# Tuning a nanobody against a ribonuclease P protein

The target is the ribonuclease P protein component from Croceibacter atlanticus.

Target sequence: MDQSFPNTEHLKGKTLINELFLNGKSVTAYPLRMYYIPLKDNDVKGFKVGVSVPKRNFKLAVHRNRIKRLLRESFRKNKYLVYNGTTQHFALLIVYIGKETPEYEFVETKFKKLVGAFLKAVS

Starting nanobody, numbered sequentially along the chain: QVQLQESGGGLVQAGGSLRLSCAASGSTIGNNDMTWYRQAPGKQREWVATMLGDGDTFYASSVEGRFTLSRDNAKNTVYLQMNSLKPEDTAVYYCNLLRDTREYWGQGTQVTVSS

Predicted structure:
């Protein structure tokens, strides 16, 4: 099982990000929210995944970067739960909407619940 | 080494029930994520239901309300209770265990629902 999170899986590009916010849906497992939109088959080769921590909730970059690393690690370790759960490919944006700095185990537990909600929503 | 063995499949008339079992060896099922998938002939594999390590369960919309996950830690077994079965539930059912970024798969058990 590939545990990496290579650049080809990263959410990039203004057009795709704009489409996500305009037409995407979301699921929530507080303190995580994930926005998602289906990707067109002829445009992409699999999932595109990004993470976000709002500046309004965490003013110091070191704190935001720490939380982003926790989100990326949670995805990396559990990405096959996402990939095996659907035959469609999606753009995903995972947003930390909490206001307190979390520990990794808590983030990973909530990420798995977020994935459960996502899989139900797209099934 | 982790091994999973599904059982409990078979032939049943529409409206009937079956209980699938997934027995694990080489790892406890507690604190691990257990998932059922199914694959009908000529179709892609689809997600059915997941029980997370903490016991929370999630179901595909097509089976919610009809299928129920449970587990027996003493027997190291996850169950899928399937009620109100429909012909479209016909498939090979596979269990999957995710532990430490590794996936383990059973060989599958056939479920056939006749009309």
């Amino acid at each position: 099982m590939d545990q990496s999170f290579p650049n080809t899986e990263h959410l990039k590009g203004k057009t795709l990000i704009n489409e996500l916010f305009l037409n995407g849906k979301s699921v929530t497992a507080y303190p995580l929210r994930m926005y998602y939109i289906p990707l067109k088959d002829n445009d992409v080769k699999g999932f595109k995944v990004g993470v976000s921590v709002p500046k309004r909730n965490f003013k110091l970059a070191v704190h935001r970067n720490r939380i982003k690393r926790l989100l990326r690690e949670s995805f990396r370790k559990n990405k096959y739960l996402v990939y095996n759960g659907t035959t469609q490919h999606f753009a995903l944006l995972i947003v930390y909407i909490g206001k307190e700095t979390p520990e990794y185990e808590f983030v990973e537990t909530k990420f798995k619940k977020l994935v459960g909600a996502f899989l139900k929503a797209v099934s | 080494q982790v091994q999973l063995q599904e059982s409990g499949g078979g032939l049943v008339q529409a409206g009937g029930s079956l209980r699938l079992s997934c027995a694990a060896s080489g790892s406890t099922i507690g604190n691990n994520d257990m998932t059922w998938y199914r694959q009908a002939p000529g179709k892609q594999r689809e997600w059915v239901a997941t029980m997370l390590g903490d016991g929370d369960t999630f179901y595909a919309s097509s089976v919610e309300g009809r299928f129920t996950l449970s587990r027996d830690n003493a027997k190291n077994t996850v169950y899928l209770q399937m009620n109100s079965l429909k012909p479209e539930d016909t498939a090979v059912y596979y269990c999957n265990l995710l532990r430490d970024t590794r996936e383990y798969w059973g060989q599958g058990t056939q479920v056939t629902v006749s009309s």

Every structure and every verdict on binding here comes from a computed prediction, not a measurement.

## 1. What does L52F do in CDR2?

Result: Predicted binding is essentially unchanged, and the starting design stays.

The binder's L52 rests against target K112 and K113. Phenylalanine keeps both contacts and also reaches target L81 and G116. There seems to be room for a ring here, but touching more of the target brings no clear benefit.

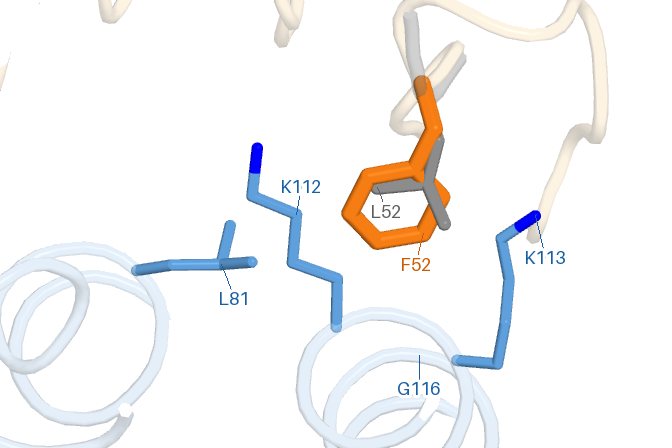
L52F, with the old side chain in gray, the new one in orange, and target L81, K112, K113 and G116 in blue. Here and below, any dashes link polar atoms that lie close in one sampled model; the description keeps to bonds found in a majority of the models.

## 2. How does E103Q fare in CDR3?

Result: This is a predicted gain, and the variant becomes the best design so far.

Glutamine has nearly the shape of glutamate without the charge. It keeps the hydrogen bond to target N84 and the packing against target Y80, while the contact with target M1 drops away. The binder's F58 also slips off target A117. No new contact explains the gain, so the site may simply prefer a neutral polar group.

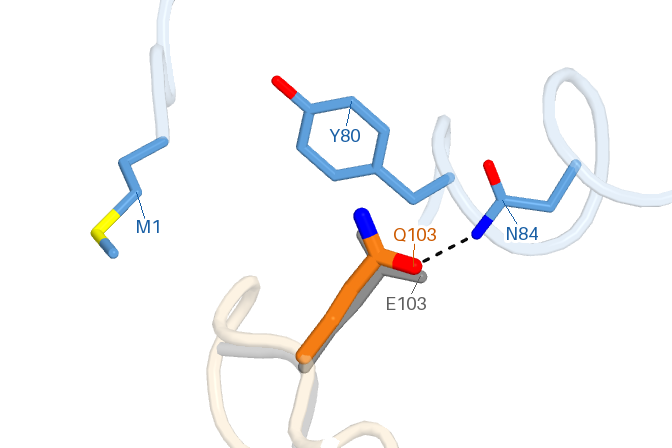
E103Q beside target M1, Y80 and N84.

## 3. What happens with D54E/R102W?

Result: The pair gives a large predicted loss and is dropped.

In CDR2, the binder's D54 forms a salt bridge with target K113, whereas the longer glutamate only grazes target T109 and K113. In CDR3, R102 has no stable partner, and tryptophan finds target M1. The broken salt bridge is a plausible cause, but the effects of the two changes cannot be separated.

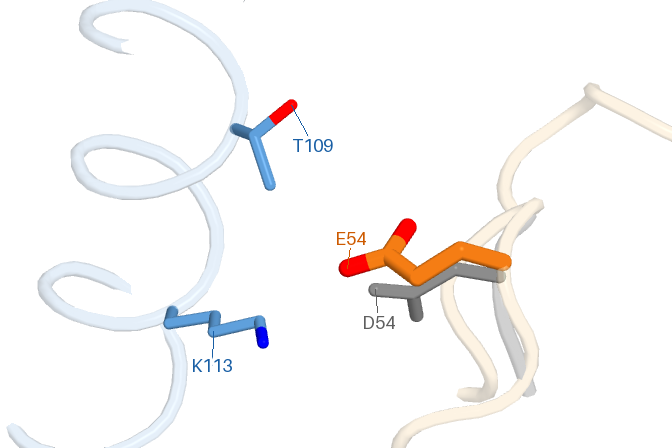
D54E with target T109 and K113.

## 4. Where does L52P take the design?

Result: It brings a large predicted loss, so L52 remains.

Leucine lies against target K112 and K113, but with proline the nanobody cannot be placed reliably on the target. Proline restricts the backbone and removes an amide hydrogen, which may distort CDR2.

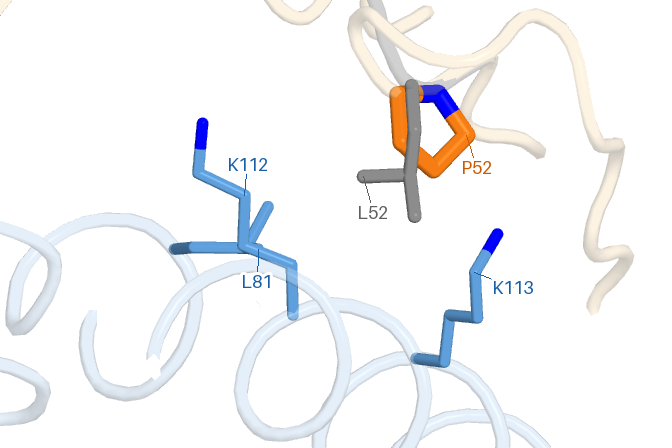
L52P laid onto the earlier design's pose, near target L81, K112 and K113.

## 5. What is the effect of L98Y in CDR3?

Result: The change earns a predicted gain and joins E103Q in the best design so far.

The binder's L98 only brushes target L81. Tyrosine packs against target Y80 and hydrogen bonds to the backbone of target K77. It probably suits the spot because its ring offers a broad packing surface while holding a hydroxyl within reach of the target helix.

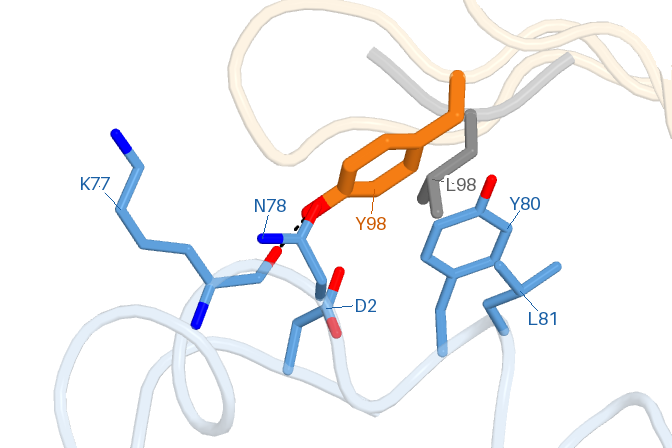
L98Y among target D2, K77, N78, Y80 and L81.

## 6. How does T35L/F58S compare?

Result: The variant shows a predicted loss, and neither change is kept.

In CDR1, leucine turns the faint contact of T35 with target L81 into proper packing. In CDR2, F58 covers target K113 and G116, while the small serine reaches only G116. Elsewhere, the binder's Y98 and Q103 trade target Y80 for L81 and M1 respectively, and its framework residue W47 loses target S123. Removing the ring may be the main cost, though this variant does not isolate it.

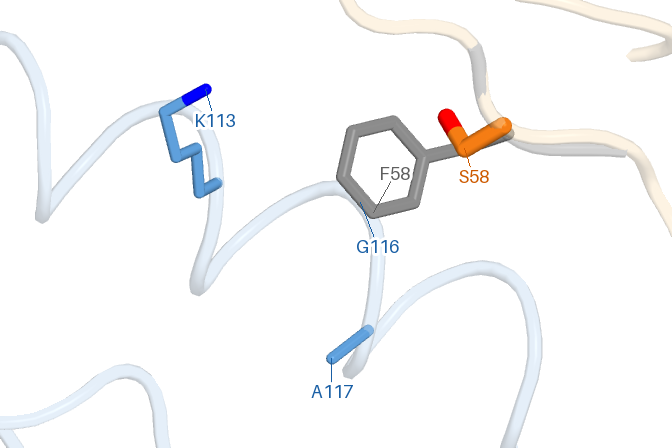
F58S facing target K113, G116 and A117.

## 7. What comes of Y98E?

Result: A large predicted loss follows, and tyrosine stays.

The model no longer settles on a dependable binding position, so the glutamate's contacts are unknown. It has no ring to lay against target Y80 and, when charged, cannot donate a hydrogen bond to the backbone of target K77. Either shortfall could matter.

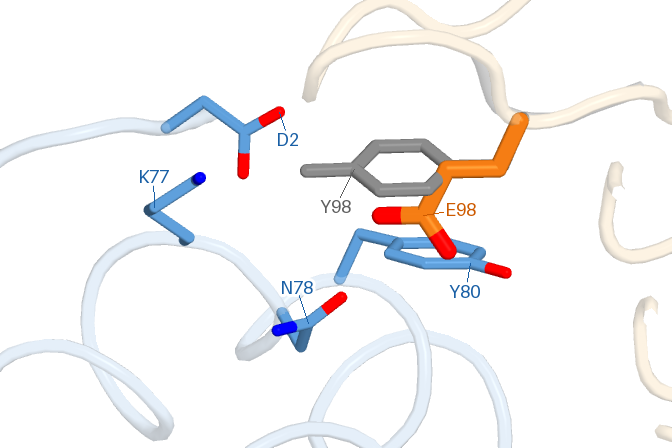
Y98E overlaid on the earlier design's pose, with target D2, K77, N78 and Y80.

## 8. What does the combination T35Q/Y98E do?

Result: This is also a large predicted loss, leaving the best design so far in place.

Glutamine offers a longer polar side chain where the binder's T35 skims target L81, but again no trustworthy complex emerges. Y98E alone is enough for such a loss, so all we learn about T35Q is that it does not compensate.

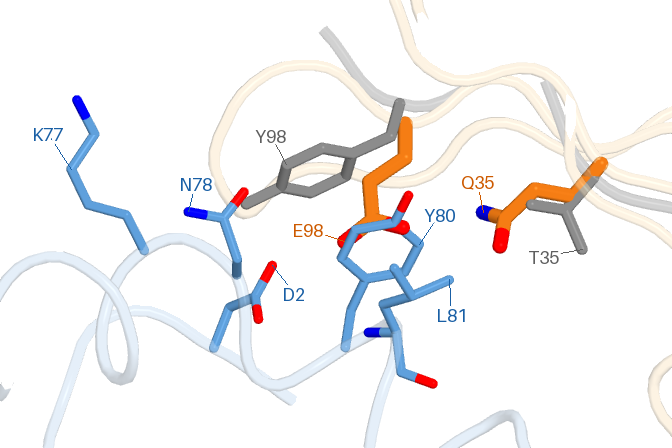
T35Q/Y98E laid onto the earlier design's pose, with target D2, K77, N78, Y80 and L81.

## 9. How does CDR2 respond to F58D?

Result: The predicted loss is large, and the change is discarded.

The binder's F58 lies over target K113 and G116. Aspartate might seem a natural partner for a nearby lysine, yet the variant's placement becomes uncertain. A short, charged side chain is probably a poor substitute for a broad nonpolar face on this helix.

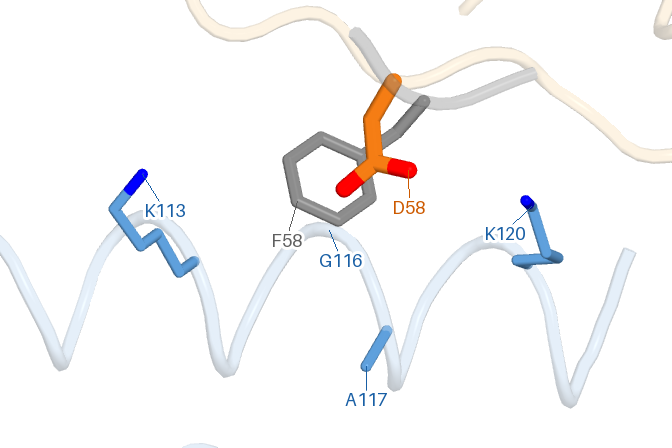
F58D near target K113, G116, A117 and K120.

## 10. What does Y59F bring?

Result: The prediction holds about level, so Y59 is retained.

This CDR2 residue makes only glancing contact with target K120, whether it is tyrosine or phenylalanine. Its hydroxyl appears to contribute little to the interface.

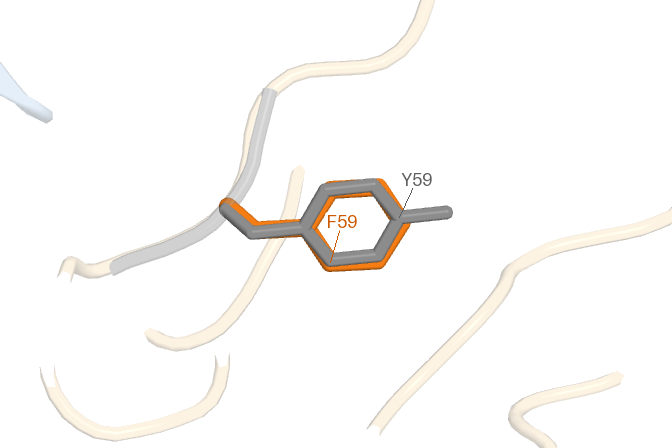
Y59F, with no target residue close enough to be drawn.

## 11. How does F58L fare?

Result: Leucine produces a large predicted loss and is not adopted.

It still meets target G116 but loses target K113. In the binder's framework, W47 comes away from target K120 and S123, although Q44 gains a hydrogen bond to target T87. Being hydrophobic seems insufficient at position 58. Glycine leaves a shallow patch on a helix, which a flat ring may cover better than a branched chain.

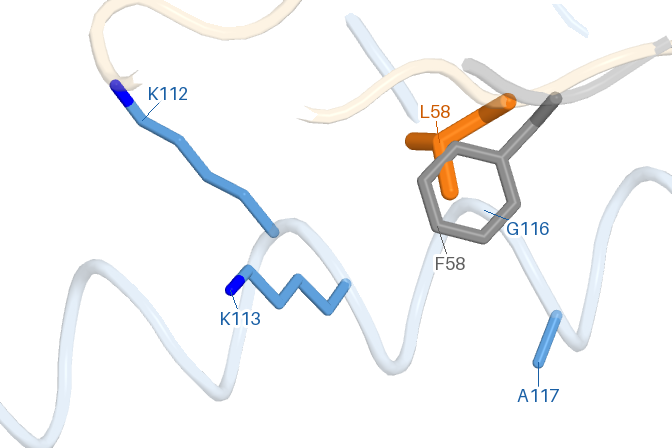
F58L alongside target K112, K113, G116 and A117.

## 12. What happens with L52W/D54E?

Result: Together they cause a large predicted loss, and both are set aside.

Unlike leucine, tryptophan reaches target L81 and G116 and hydrogen bonds to the backbone of target K112, but it gives up target K113. Glutamate again loses the salt bridge to that lysine and merely skims target T109. Both variants containing D54E fare badly, which casts suspicion on it, although it is never tested alone.

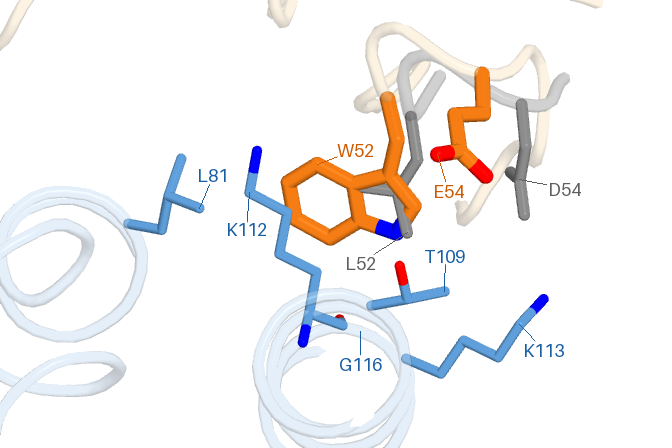
L52W/D54E with target L81, T109, K112, K113 and G116.

## 13. What does Q103I do in CDR3?

Result: It registers a predicted loss, so glutamine stays.

Isoleucine keeps the packing against target Y80 and adds target M1, but its side chain cannot hydrogen bond to target N84. Since glutamine also beats glutamate, the likely preference is for a residue that makes this bond without carrying a charge.

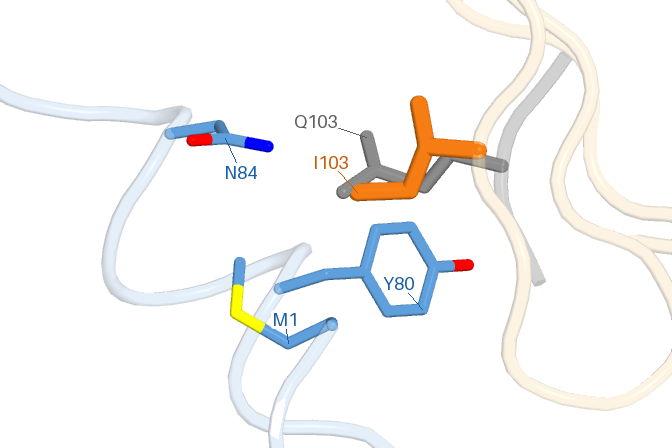
Q103I next to target M1, Y80 and N84.

## 14. How does D33P/D54T compare?

Result: The pair delivers a predicted gain, and both changes enter the best design so far.

In CDR1, proline gives up the salt bridge from D33 to target K112, but still packs against that lysine and adds target L81. In CDR2, threonine replaces the salt bridge to target K113 with packing. A lysine has a long hydrocarbon stem, so it can suit uncharged neighbors as well as acidic ones.

Elsewhere, the binder's D56 settles against target K113, and its Y98 gains target N78 and L81. Its framework residues S61 and E64 lose some contact with target S123 and K120 respectively. Closer packing may outweigh the lost charge pairs, but neither change can be credited alone.

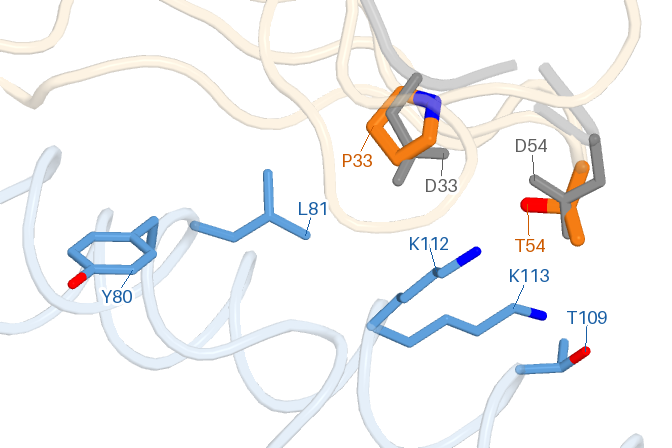
D33P/D54T among target Y80, L81, T109, K112 and K113.

## 15. What is the effect of D56Y in CDR2?

Result: The outcome is a large predicted loss, and D56 is kept.

Aspartate both packs against target K113 and forms a salt bridge with it. Tyrosine preserves the packing but offers only a neutral hydrogen bond. With the binder's position 54 now uncharged, this removes the lysine's remaining acidic partner on the nanobody, which probably explains the loss.

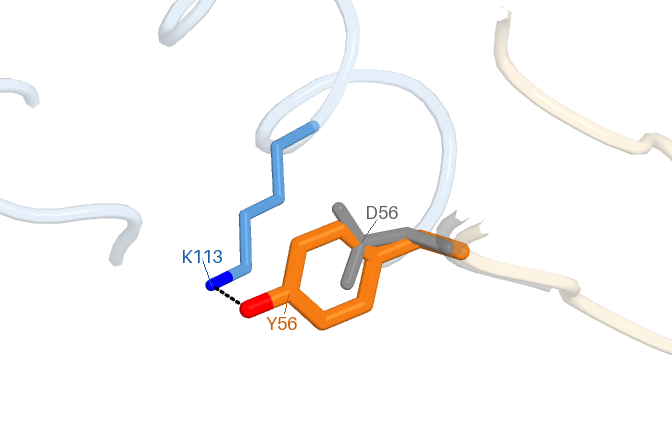
D56Y beside target K113.

## 16. Where does F58I take the design?

Result: It leads to a large predicted loss, and phenylalanine remains.

In the best design so far, F58 spans target K113, G116 and A117. With isoleucine, the modelled complex is too uncertain to read contacts from. The outcome fits the idea that this surface favors a flat aromatic ring.

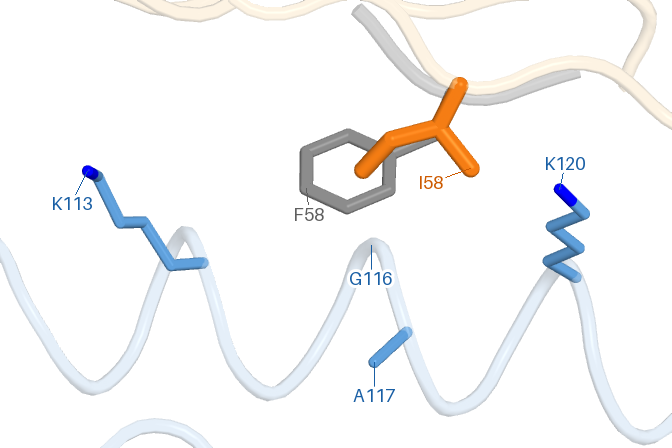
F58I with target K113, G116, A117 and K120.

## What this target wants from a binder

The best design overall carries D33P/D54T/L98Y/E103Q and shows a large predicted gain over the start, with a confidently modelled interface.

Final sequence: QVQLQESGGGLVQAGGSLRLSCAASGSTIGNNPMTWYRQAPGKQREWVATMLGTGDTFYASSVEGRFTLSRDNAKNTVYLQMNSLKPEDTAVYYCNLYRDTRQYWGQGTQVTVSS

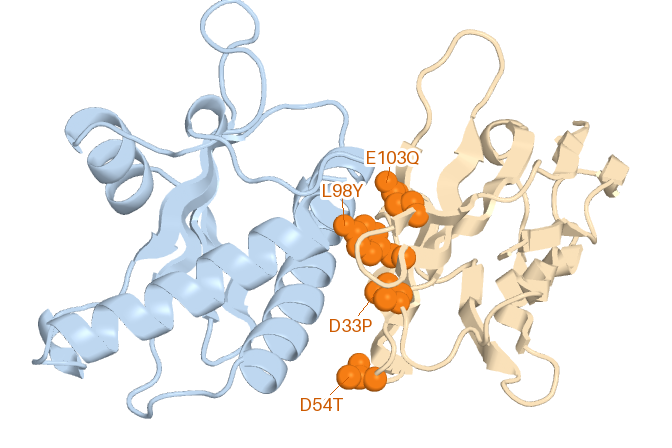
The whole final complex, with the target in pale blue, the binder in pale orange and the side chains that differ from the start as orange spheres.

Along the target helix from K112 to A117, the predictions favor close packing with a well-placed negative charge. On the binder, that means phenylalanine at 58 over target G116, and aspartate at 56 paired with target K113. Leucine or phenylalanine serves at 52, and P33 and T54 are favored as a pair against the target's lysines.

Around target K77 to N84, the predictions favor neutral side chains that can hydrogen bond. The binder's Y98 combines ring packing with a bond to the backbone of target K77, and its Q103 bonds to target N84. The binder's T101 and framework residues Y37, Q44, W47, S61 and E64 complete the modelled interface, though no variant tests them.

The predictions argue against proline at binder position 52, tyrosine at 56, small or branched replacements at 58, glutamate at 98 and isoleucine at 103, and less certainly against glutamate at 54. Although the site is rich in lysines, they do not favor simply adding acidic residues, least of all in place of the rings at 58 and 98.